# Reading a nanobody interface on a Petrolisthes autophagy-related protein

The starting design was a nanobody that rested its three CDR loops and part of its framework against an autophagy-related protein from Petrolisthes. All structures and outcomes here were computed predictions, with no experimental check.

Target sequence: MVRKRDKWTFLDEYTVEERTGQAQRMRRHHPGCVPVVIARASRSRVGNMKELRVNVPGNMTLGQLHITLKDRLCLRPTDALIFLVGSSNTIVPPSSSLAYLYLQHSHIDLFLYLTYCEENALG

Starting nanobody: DVQLVESGGGVVQPGGSLRLSCVASGYISSLYATGWYRQAPGKEREKVAHISSLGYTLYADSAKGRFTISRDESKNTVYLQMNSLRPEDTAAYYCRADRDSPSSEYWGQGTLVTVSS

Computed backbone of the complex, before any changes:
């Protein structure tokens, strides 16, 4: 059973207005990118980083982001991650573009929230 | 609570225009964001446009350059101006509003747009 992330530090530290302003500044500074908050699922044994707030190219697919994140986390090529997208923790096809996911699943603060965990955590 | 009522749908020819309206009533001072969604027959509902309380907008690629979301605070109304309509824009269009605290979402009952020659 996959546990969703219980708490986002970013949501606790800033008001929705502050977060929305930050998202828009990121969008303005990097046209063609979307602002994303990425963090490890509470139960995941992979990764250990605090929340990452990053701009990601909108034409990047979730599968491509998966590869980039594994490299950053120093995971083996055989390790597999899954992403839980948005507040509903939706699992989506890896071919989905970040631009599409951002439009459909972004938070009202204009950030896309992505949780990752190891694939076997789905049980 | 908040009630949303859409209007402005109808039948138009390709290349035509429609302006959809979504009037909000009830306790609206806590609404943060509003958007328009559509659902064509046999398809999943998709977001078409969004406007935050700060005025920042998002559009689906299929809508960019043709649709404009706007807000009239004095009338508690959100609009979707749809220009250069195409048959693939045929759908039921729904207004959605979001509240941040407590987090909740509200939907209208929809308005039908048909684009046919």
């Amino acid at each position: 059973m996959v546990r969703k992330r219980d708490k986002w530090t970013f949501l606790d530290e800033y008001t929705v207005e502050e977060r929305t302003g930050q998202a828009q500044r990121m969008r303005r500074h990097h046209p063609g990118c979307v602002p994303v908050v990425i963090a490890r699922a509470s139960r995941s044994r992979v990764g250990n980083m605090k929340e990452l707030r990053v701009n990601v190219p909108g034409n990047m697919t979730l599968g491509q982001l998966h590869i980039t994140l594994k490299d950053r986390l120093c995971l083996r090529p055989t390790d597999a991650l899954i992403f839980l997208v948005g507040s509903s923790n939706t699992i989506v096809p890896p071919s989905s573009s970040l631009a599409y996911l951002y439009l459909q699943h972004s938070h009202i603060d204009l950030f896309l929230y992505l949780t990752y965990c190891e694939e076997n955590a789905l049980g | 609570d908040v009630q949303l009522v859409e209007s402005g749908g109808g039948v138009v020819q390709p290349g035509g225009s429609l302006r959809l309206s979504c009037v909000a009533s009830g306790y609206i001072s806590s609404l943060y964001a509003t958007g328009w969604y559509r659902q064509a027959p046999g398809k999943e509902r998709e977001k078409v446009a969004h406007i935050s309380s700060l005025g920042y907008t998002l559009y689906a690629d299929s809508a960019k350059g043709r649709f404009t979301i706007s807000r009239d605070e004095s009338k508690n109304t959100v609009y979707l101006q749809m220009n250069s309509l195409r048959p693939e824009d045929t759908a039921a269009y729904y207004c959605r509003a979001d509240r941040d605290s407590p987090s909740s979402e509200y939907w209208g009952q929809g308005t039908l747009v048909t684009v046919s020659s």

Numbering runs sequentially along each chain and follows no antibody scheme.

The binder's Tyr32, Leu54 and Tyr56 lay along a target helix bearing Val16, Thr20 and Gln24, while the backbone of binder Thr57 hydrogen-bonded to target Arg27. On a neighbouring target loop, Ile108 met the binder's Ala33, Asp98 and Asp100. Binder Leu58 leaned on target Tyr102 and Leu110, and framework Lys47 reached target Leu103 and Gln104.

In each step, mutations were made on the best design so far, called the parent, and judged against it.

## CDR1 beside target Val16 and Ile108

Step 1 swapped in Ala33Leu, giving a predicted stronger binder. The alanine had touched target Ile108, yet the leucine found no lasting contact. The gains came in CDR2, where Ser53 settled against target Val16 and formed a backbone-to-backbone hydrogen bond with Ile108, while binder Thr57 released target Arg27. The larger side chain may have helped indirectly, by changing how the loops sat. Leu33 was carried forward.

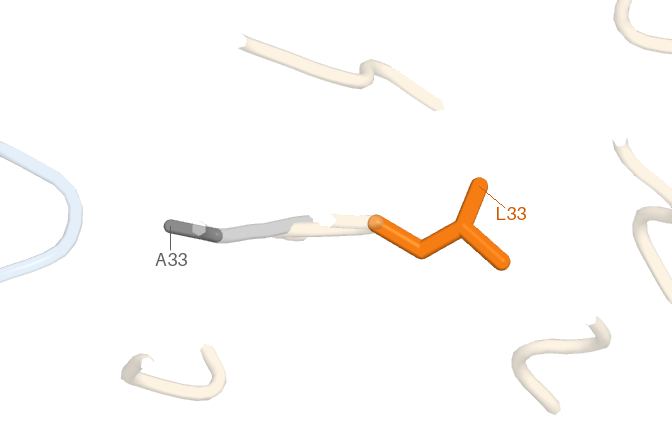
Ala33Leu, with the old binder laid onto the new pose, the old side chain gray and the new one orange; target residues, blue in these close-ups, are too distant to appear here. Dashes in these pictures mark polar contacts in a single prediction; the discussion ignores those that don't recur across predictions.

For step 2, Tyr32Arg + Ser103Thr, the prediction was much weaker binding than the parent's. Tyr32 had covered target Val16 and Ile108, whereas arginine formed a salt bridge with target Glu17. CDR3 position 103 only grazed target Ser87 either way. Binder Ser53 also lost its backbone bond to Ile108, and binder Asp100 came off Val16. A salt bridge was probably poor payment for uncovering a hydrophobic patch, but neither mutation was tested alone. Both were dropped.

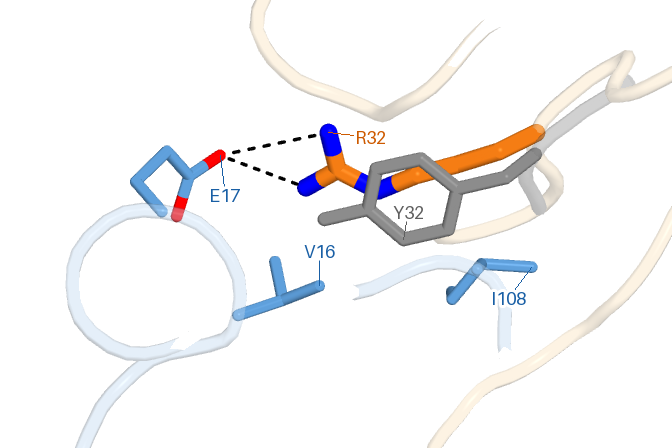
Tyr32Arg with target Val16, Glu17 and Ile108.

## The CDR3 aspartates and the hydrophobic face of CDR2

With Asp100Val in step 3, the target was expected to be held far more weakly. In the parent, this CDR3 aspartate lay against target Val16 and Ile108, made a salt bridge with Arg19 and hydrogen-bonded to His107. Valine could supply neither polar interaction, which may explain the loss, although the variant could not be placed reliably enough to tell. The parent stayed.

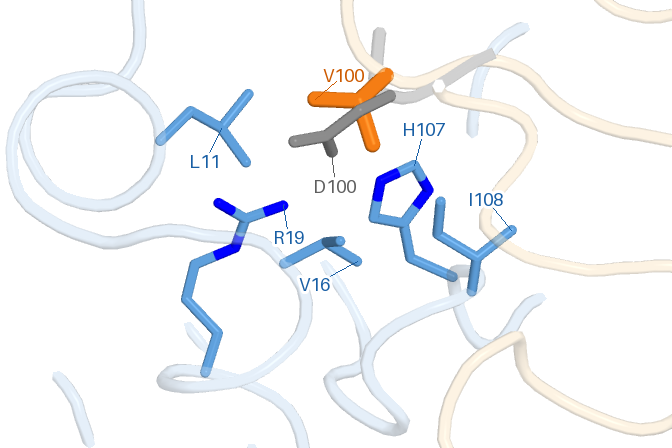
Asp100Val laid onto the parent's pose, with target Leu11, Val16, Arg19, His107 and Ile108.

Swapping in Leu58Phe at step 4 left a much weaker predicted binder. This CDR2 leucine had nestled against target Tyr102 and Leu110, and with phenylalanine no trustworthy arrangement of the complex emerged. Both side chains are hydrophobic, so shape was the likelier problem: a broad, rigid ring may not have fitted where leucine did. Leu58 was kept.

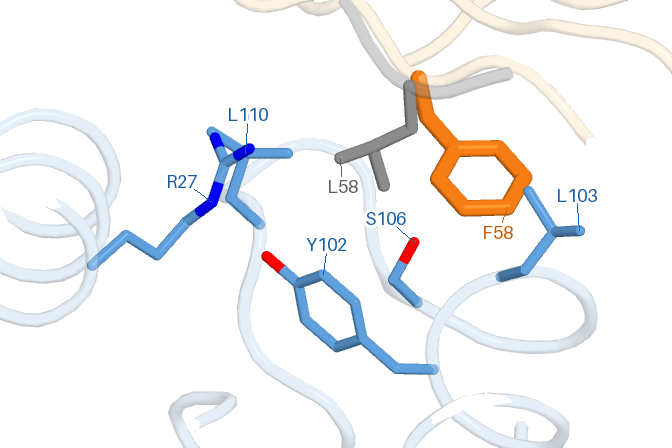
Leu58Phe laid onto the parent's pose, with target Arg27, Tyr102, Leu103, Ser106 and Leu110.

The mutation in step 5 was Tyr56Lys, and computed binding weakened relative to the parent. The CDR2 tyrosine had spanned target Thr20, Gln24 and Leu110, linking the helix and the loop. Lysine instead lay against target Glu13 and formed a salt bridge with it, with the nanobody docked differently. The ring's broad surface probably helped hold the original orientation, and the mutation was discarded.

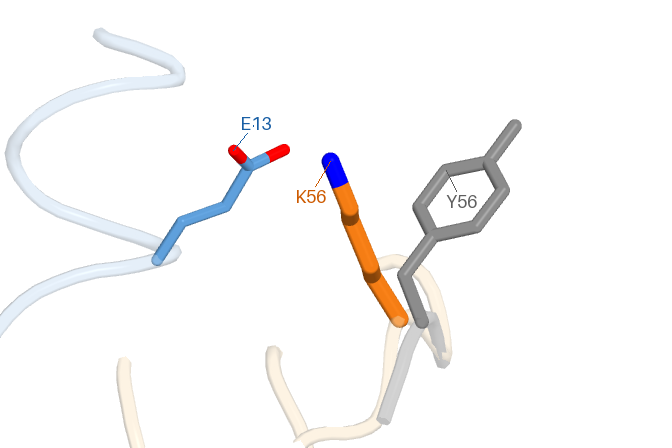
Tyr56Lys with target Glu13, the old binder laid onto the new pose.

Had Asp98Ile been adopted in step 6, the predicted hold on the target would have been far looser. Asp98 in CDR3 rested on target Ile108, so a hydrophobic replacement might have seemed a natural match. The variant's placement was too uncertain to read, however, and that contact alone did not explain the loss. The aspartate may have supported the shape of CDR3.

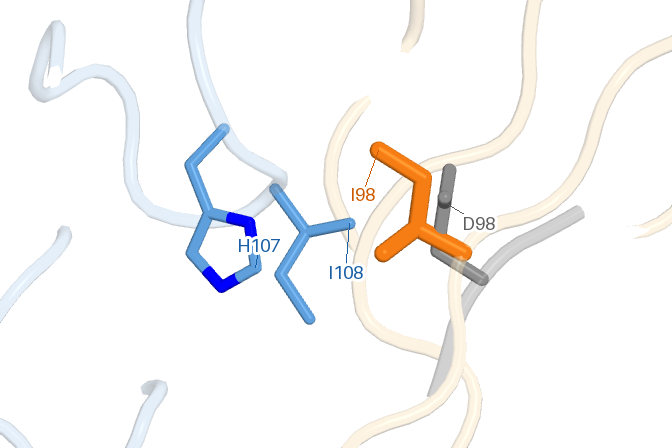
Asp98Ile laid onto the parent's pose, with target His107 and Ile108.

Step 7 swapped in Asp100Leu, leaving a far weaker binder in the prediction. As with valine, no dependable binding mode appeared. Leucine had more reach and lacked valine's branching next to the backbone, but it could not replace the bonds to target Arg19 and His107 either. Together, the two results suggested that this position needed polar chemistry despite its hydrophobic neighbours. The parent was unchanged.

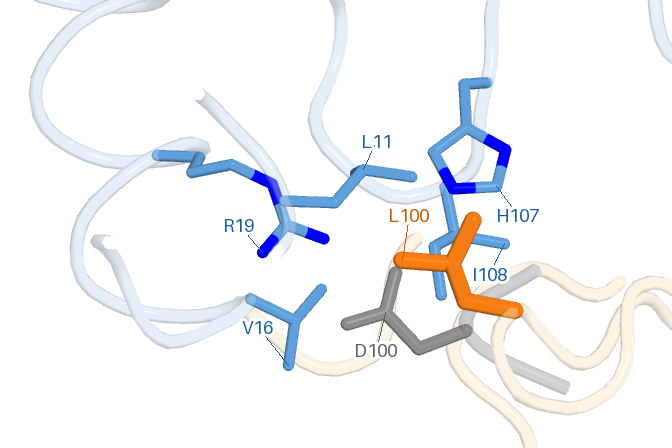
Asp100Leu laid onto the parent's pose, with target Leu11, Val16, Arg19, His107 and Ile108.

## From target Trp8 to the helix and loop

For Leu31Val + Ser103Glu in step 8, predicted binding improved on the parent. Position 31 in CDR1 had no persistent target contact before or after. In CDR3, Ser103 had only brushed target Ser87, while the longer glutamate lay against it and hydrogen-bonded to target Trp8.

Elsewhere, binder Tyr37 and His50 gained hydrogen bonds to the backbones of target Gln104 and His107, respectively. Binder Asp100 now bonded to His107 through its backbone instead of its side chain, and binder Asp98 slipped off target Ile108. Glutamate offered the more visible explanation, but an indirect contribution from Val31 could not be excluded. Both mutations entered the parent.

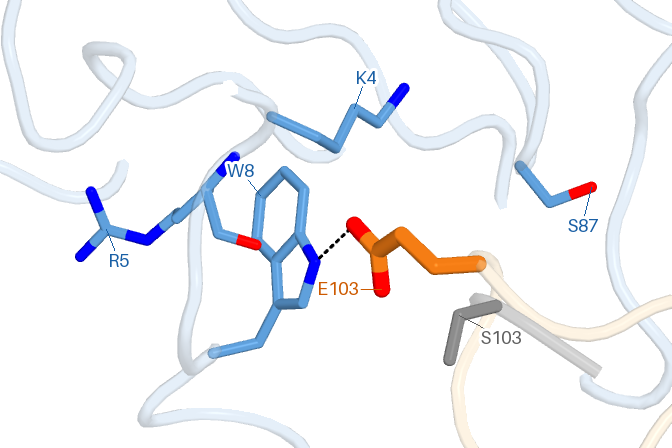
Ser103Glu with target Lys4, Arg5, Trp8 and Ser87.

With Leu54Asn in step 9, the target was predicted to be held more weakly. The CDR2 leucine had lain across target Glu17 and Thr20. Asparagine kept the Thr20 contact and added a hydrogen bond to target Gln24, but binder Tyr56 shifted from Gln24 to target Arg27, and binder Leu58 left target Leu110. A surface hydrogen bond competes with water, and this one apparently did not repay the disturbed packing. Leu54 stayed.

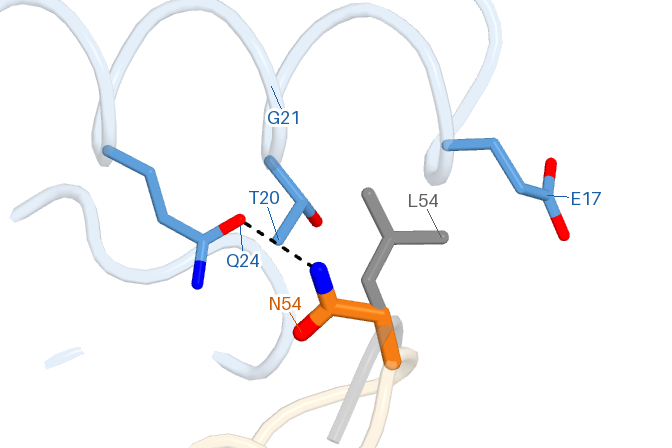
Leu54Asn with target Glu17, Thr20, Gly21 and Gln24.

Putting in Leu33Ser at step 10 produced a weaker modelled binder. Both residues merely skimmed target Ile108, so the differences again lay elsewhere. Binder Thr57 regained target Arg27, and binder Asp98 and Asp100 returned to Ile108, but framework Tyr37 lost its hydrogen bond to target Gln104 and Lys47 stopped leaning on that residue. Leucine had now outperformed two small side chains, suggesting that its bulk helped seat the nanobody. It was retained.

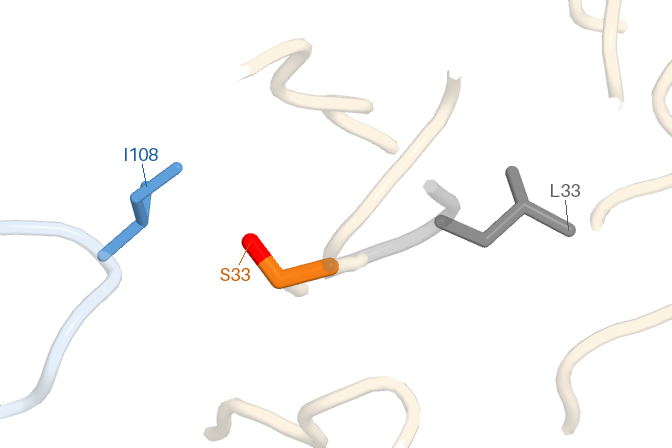
Leu33Ser with target Ile108, the old binder laid onto the new pose.

## Around target Leu11, Val16 and His107

Step 11 tried Ser101Asn, and computed binding was about unchanged from the parent. Serine and asparagine alike made only glancing contact with target Leu11 and His107. This CDR3 position seemed to accept a slightly larger polar residue without gaining anything from it, so Ser101 remained.

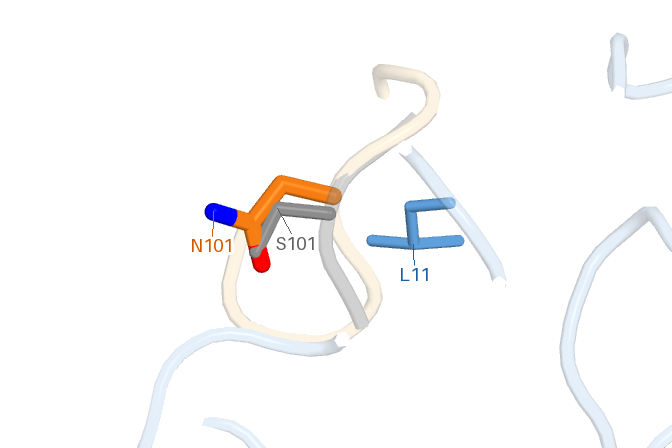
Ser101Asn with target Leu11.

With Tyr32Trp in step 12, the target was expected to be held about equally tightly. Tryptophan covered target Val16 and Ile108 just as tyrosine had, consistent with either aromatic ring serving this patch. Binder Lys47 picked up contacts with target Leu103, and binder Asp98 with Ile108, without a clear overall benefit. The parent kept Tyr32.

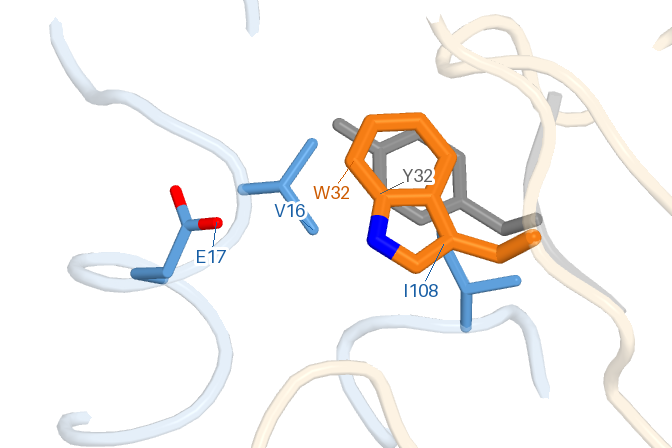
Tyr32Trp with target Val16, Glu17 and Ile108.

Swapping in Asp100Arg at step 13 gave a stronger predicted binder. Aspartate had paired with target Arg19, whereas arginine formed salt bridges with target Asp6 and Asp12, lay along Leu11 and hydrogen-bonded to its backbone. The binder's backbone bond to target His107 survived, and framework Lys47 gained contacts with target Leu103 and Ser106.

The charge reversal probably worked because the target offered both charges nearby, and the long arginine could reach the acidic group of residues. Valine and leucine could have paired with neither charge. Arg100 was carried forward.

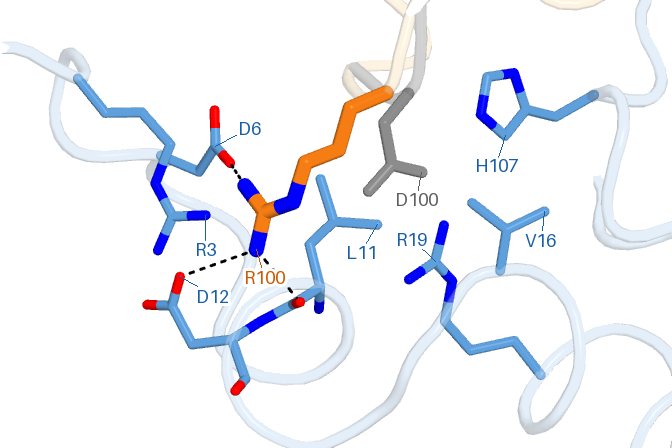
Asp100Arg with target Arg3, Asp6, Leu11, Asp12, Val16, Arg19 and His107.

For step 14, Ser101Tyr, predicted binding fell far below the parent's. The serine sat at the fringe of target Asp6, Leu11 and His107, and the tyrosine variant could not be positioned with any certainty. Light contact need not mean spare room: a large ring may have crowded the target or distorted the loop beside binder Arg100. The mutation was dropped.

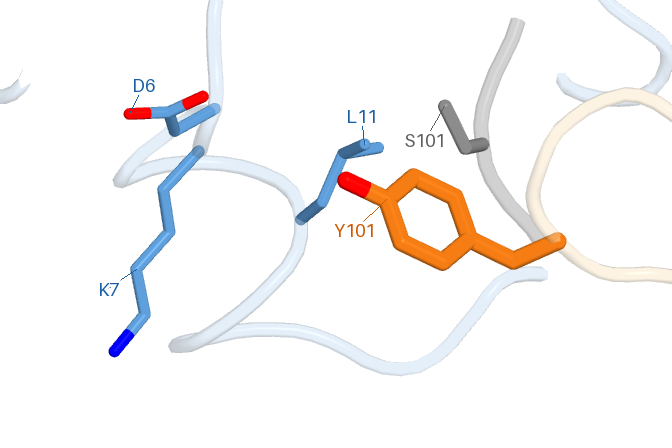
Ser101Tyr with target Asp6, Lys7 and Leu11.

## Hydroxyl side chains facing the target loop

With Ser53Asn + Leu58Tyr in step 15, the expected hold on the target was far weaker. In CDR2, Ser53 had touched target Val16, hydrogen-bonded to Thr20 and paired its backbone with that of Ile108, while Leu58 sat against target Tyr102 and Leu110. The variant yielded no credible docking. The result echoed the earlier trouble with a ring at position 58, so the effect of Asn53 itself remained unknown. Neither mutation was kept.

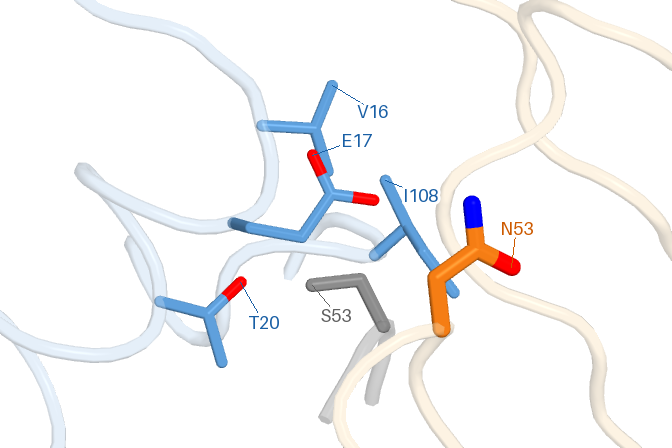
Ser53Asn laid onto the parent's pose, with target Val16, Glu17, Thr20 and Ile108.

Step 16 swapped in Ser101Val and left a much weaker computed binder. Valine did not maintain even serine's faint contacts. Farther away, framework Tyr37 lost its hydrogen bond to the backbone of target Gln104, and Lys47 lost those to the backbones of target Leu103 and Ser106. Since asparagine was tolerated and tyrosine and valine were not, CDR3 may have needed a small, polar, turn-friendly residue here. Ser101 stayed.

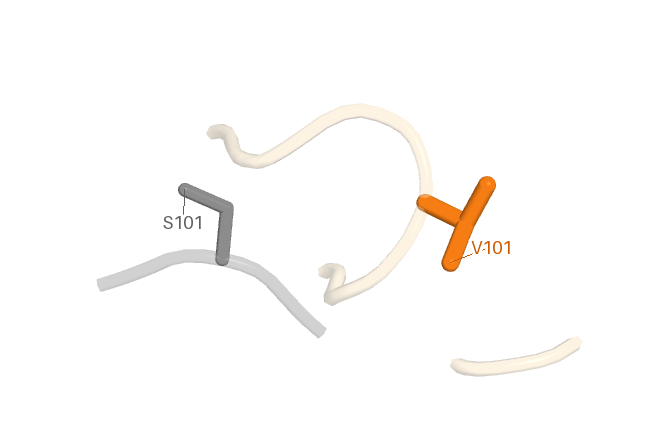
Ser101Val, with the old binder laid onto the new pose and no target residue near enough to draw.

The mutation in step 17 was Thr34Ser, and predicted binding roughly matched the parent's. Without threonine's methyl group, this CDR1 residue went from resting on target Ile108 to scarcely reaching it, and binder Lys47 lost hydrogen bonds to target Leu103 and Ser106. Those contacts appeared dispensable in this setting, but nothing was gained and Thr34 remained.

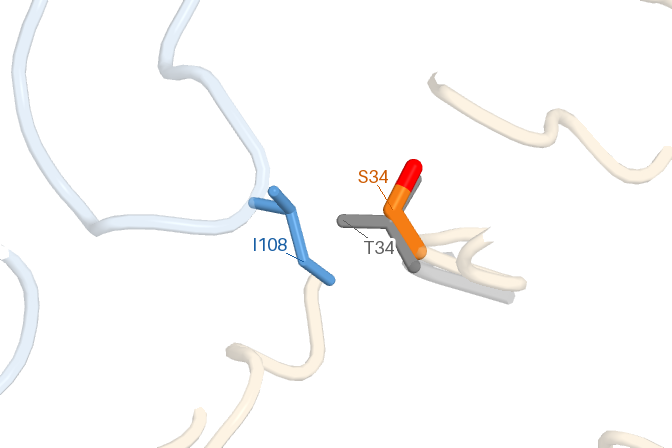
Thr34Ser with target Ile108.

## The interface as a whole

The best design was the one from step 13, carrying Leu31Val + Ala33Leu + Asp100Arg + Ser103Glu. It was predicted to bind far better than the starting nanobody, with a confidently modelled interface.

Final nanobody: DVQLVESGGGVVQPGGSLRLSCVASGYISSVYLTGWYRQAPGKEREKVAHISSLGYTLYADSAKGRFTISRDESKNTVYLQMNSLRPEDTAAYYCRADRRSPESEYWGQGTLVTVSS

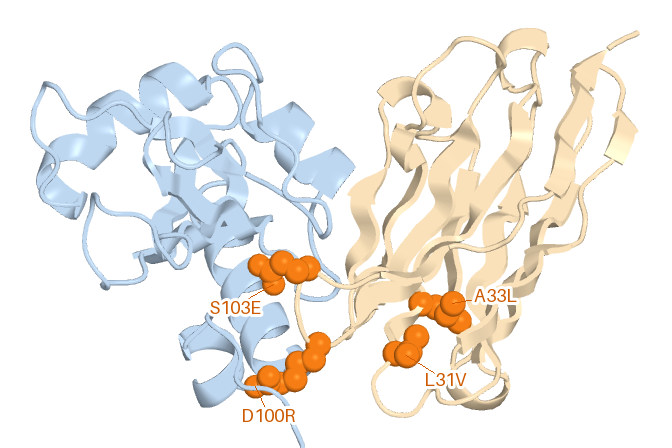
The whole final complex, with the target pale blue, the binder pale orange and the side chains that differ from the start as orange spheres.

The predictions favored a binder that covered the target's hydrophobic surface at Val16, Ile108 and Leu110 and hydrogen-bonded to the backbone nearby. On the binder, that meant an aromatic ring at 32, tyrosine at 56 and leucines at 54 and 58, with Leu33 apparently supporting the fit indirectly. Binder Tyr37, Lys47, His50 and Ser53 bonded to the target backbone between Leu103 and Ile108, though none was tested alone.

In CDR3, they favored aspartate at 98, a charged residue at 100 (preferably arginine, reaching target Asp6 and Asp12) and a small polar residue at 101. Glutamate at 103, facing target Trp8, was favored in company with Val31. They argued against aliphatic replacements at 98 and 100, bulky or beta-branched residues at 101, aromatic rings at 58, and giving up established packing on the target helix for an isolated salt bridge or hydrogen bond.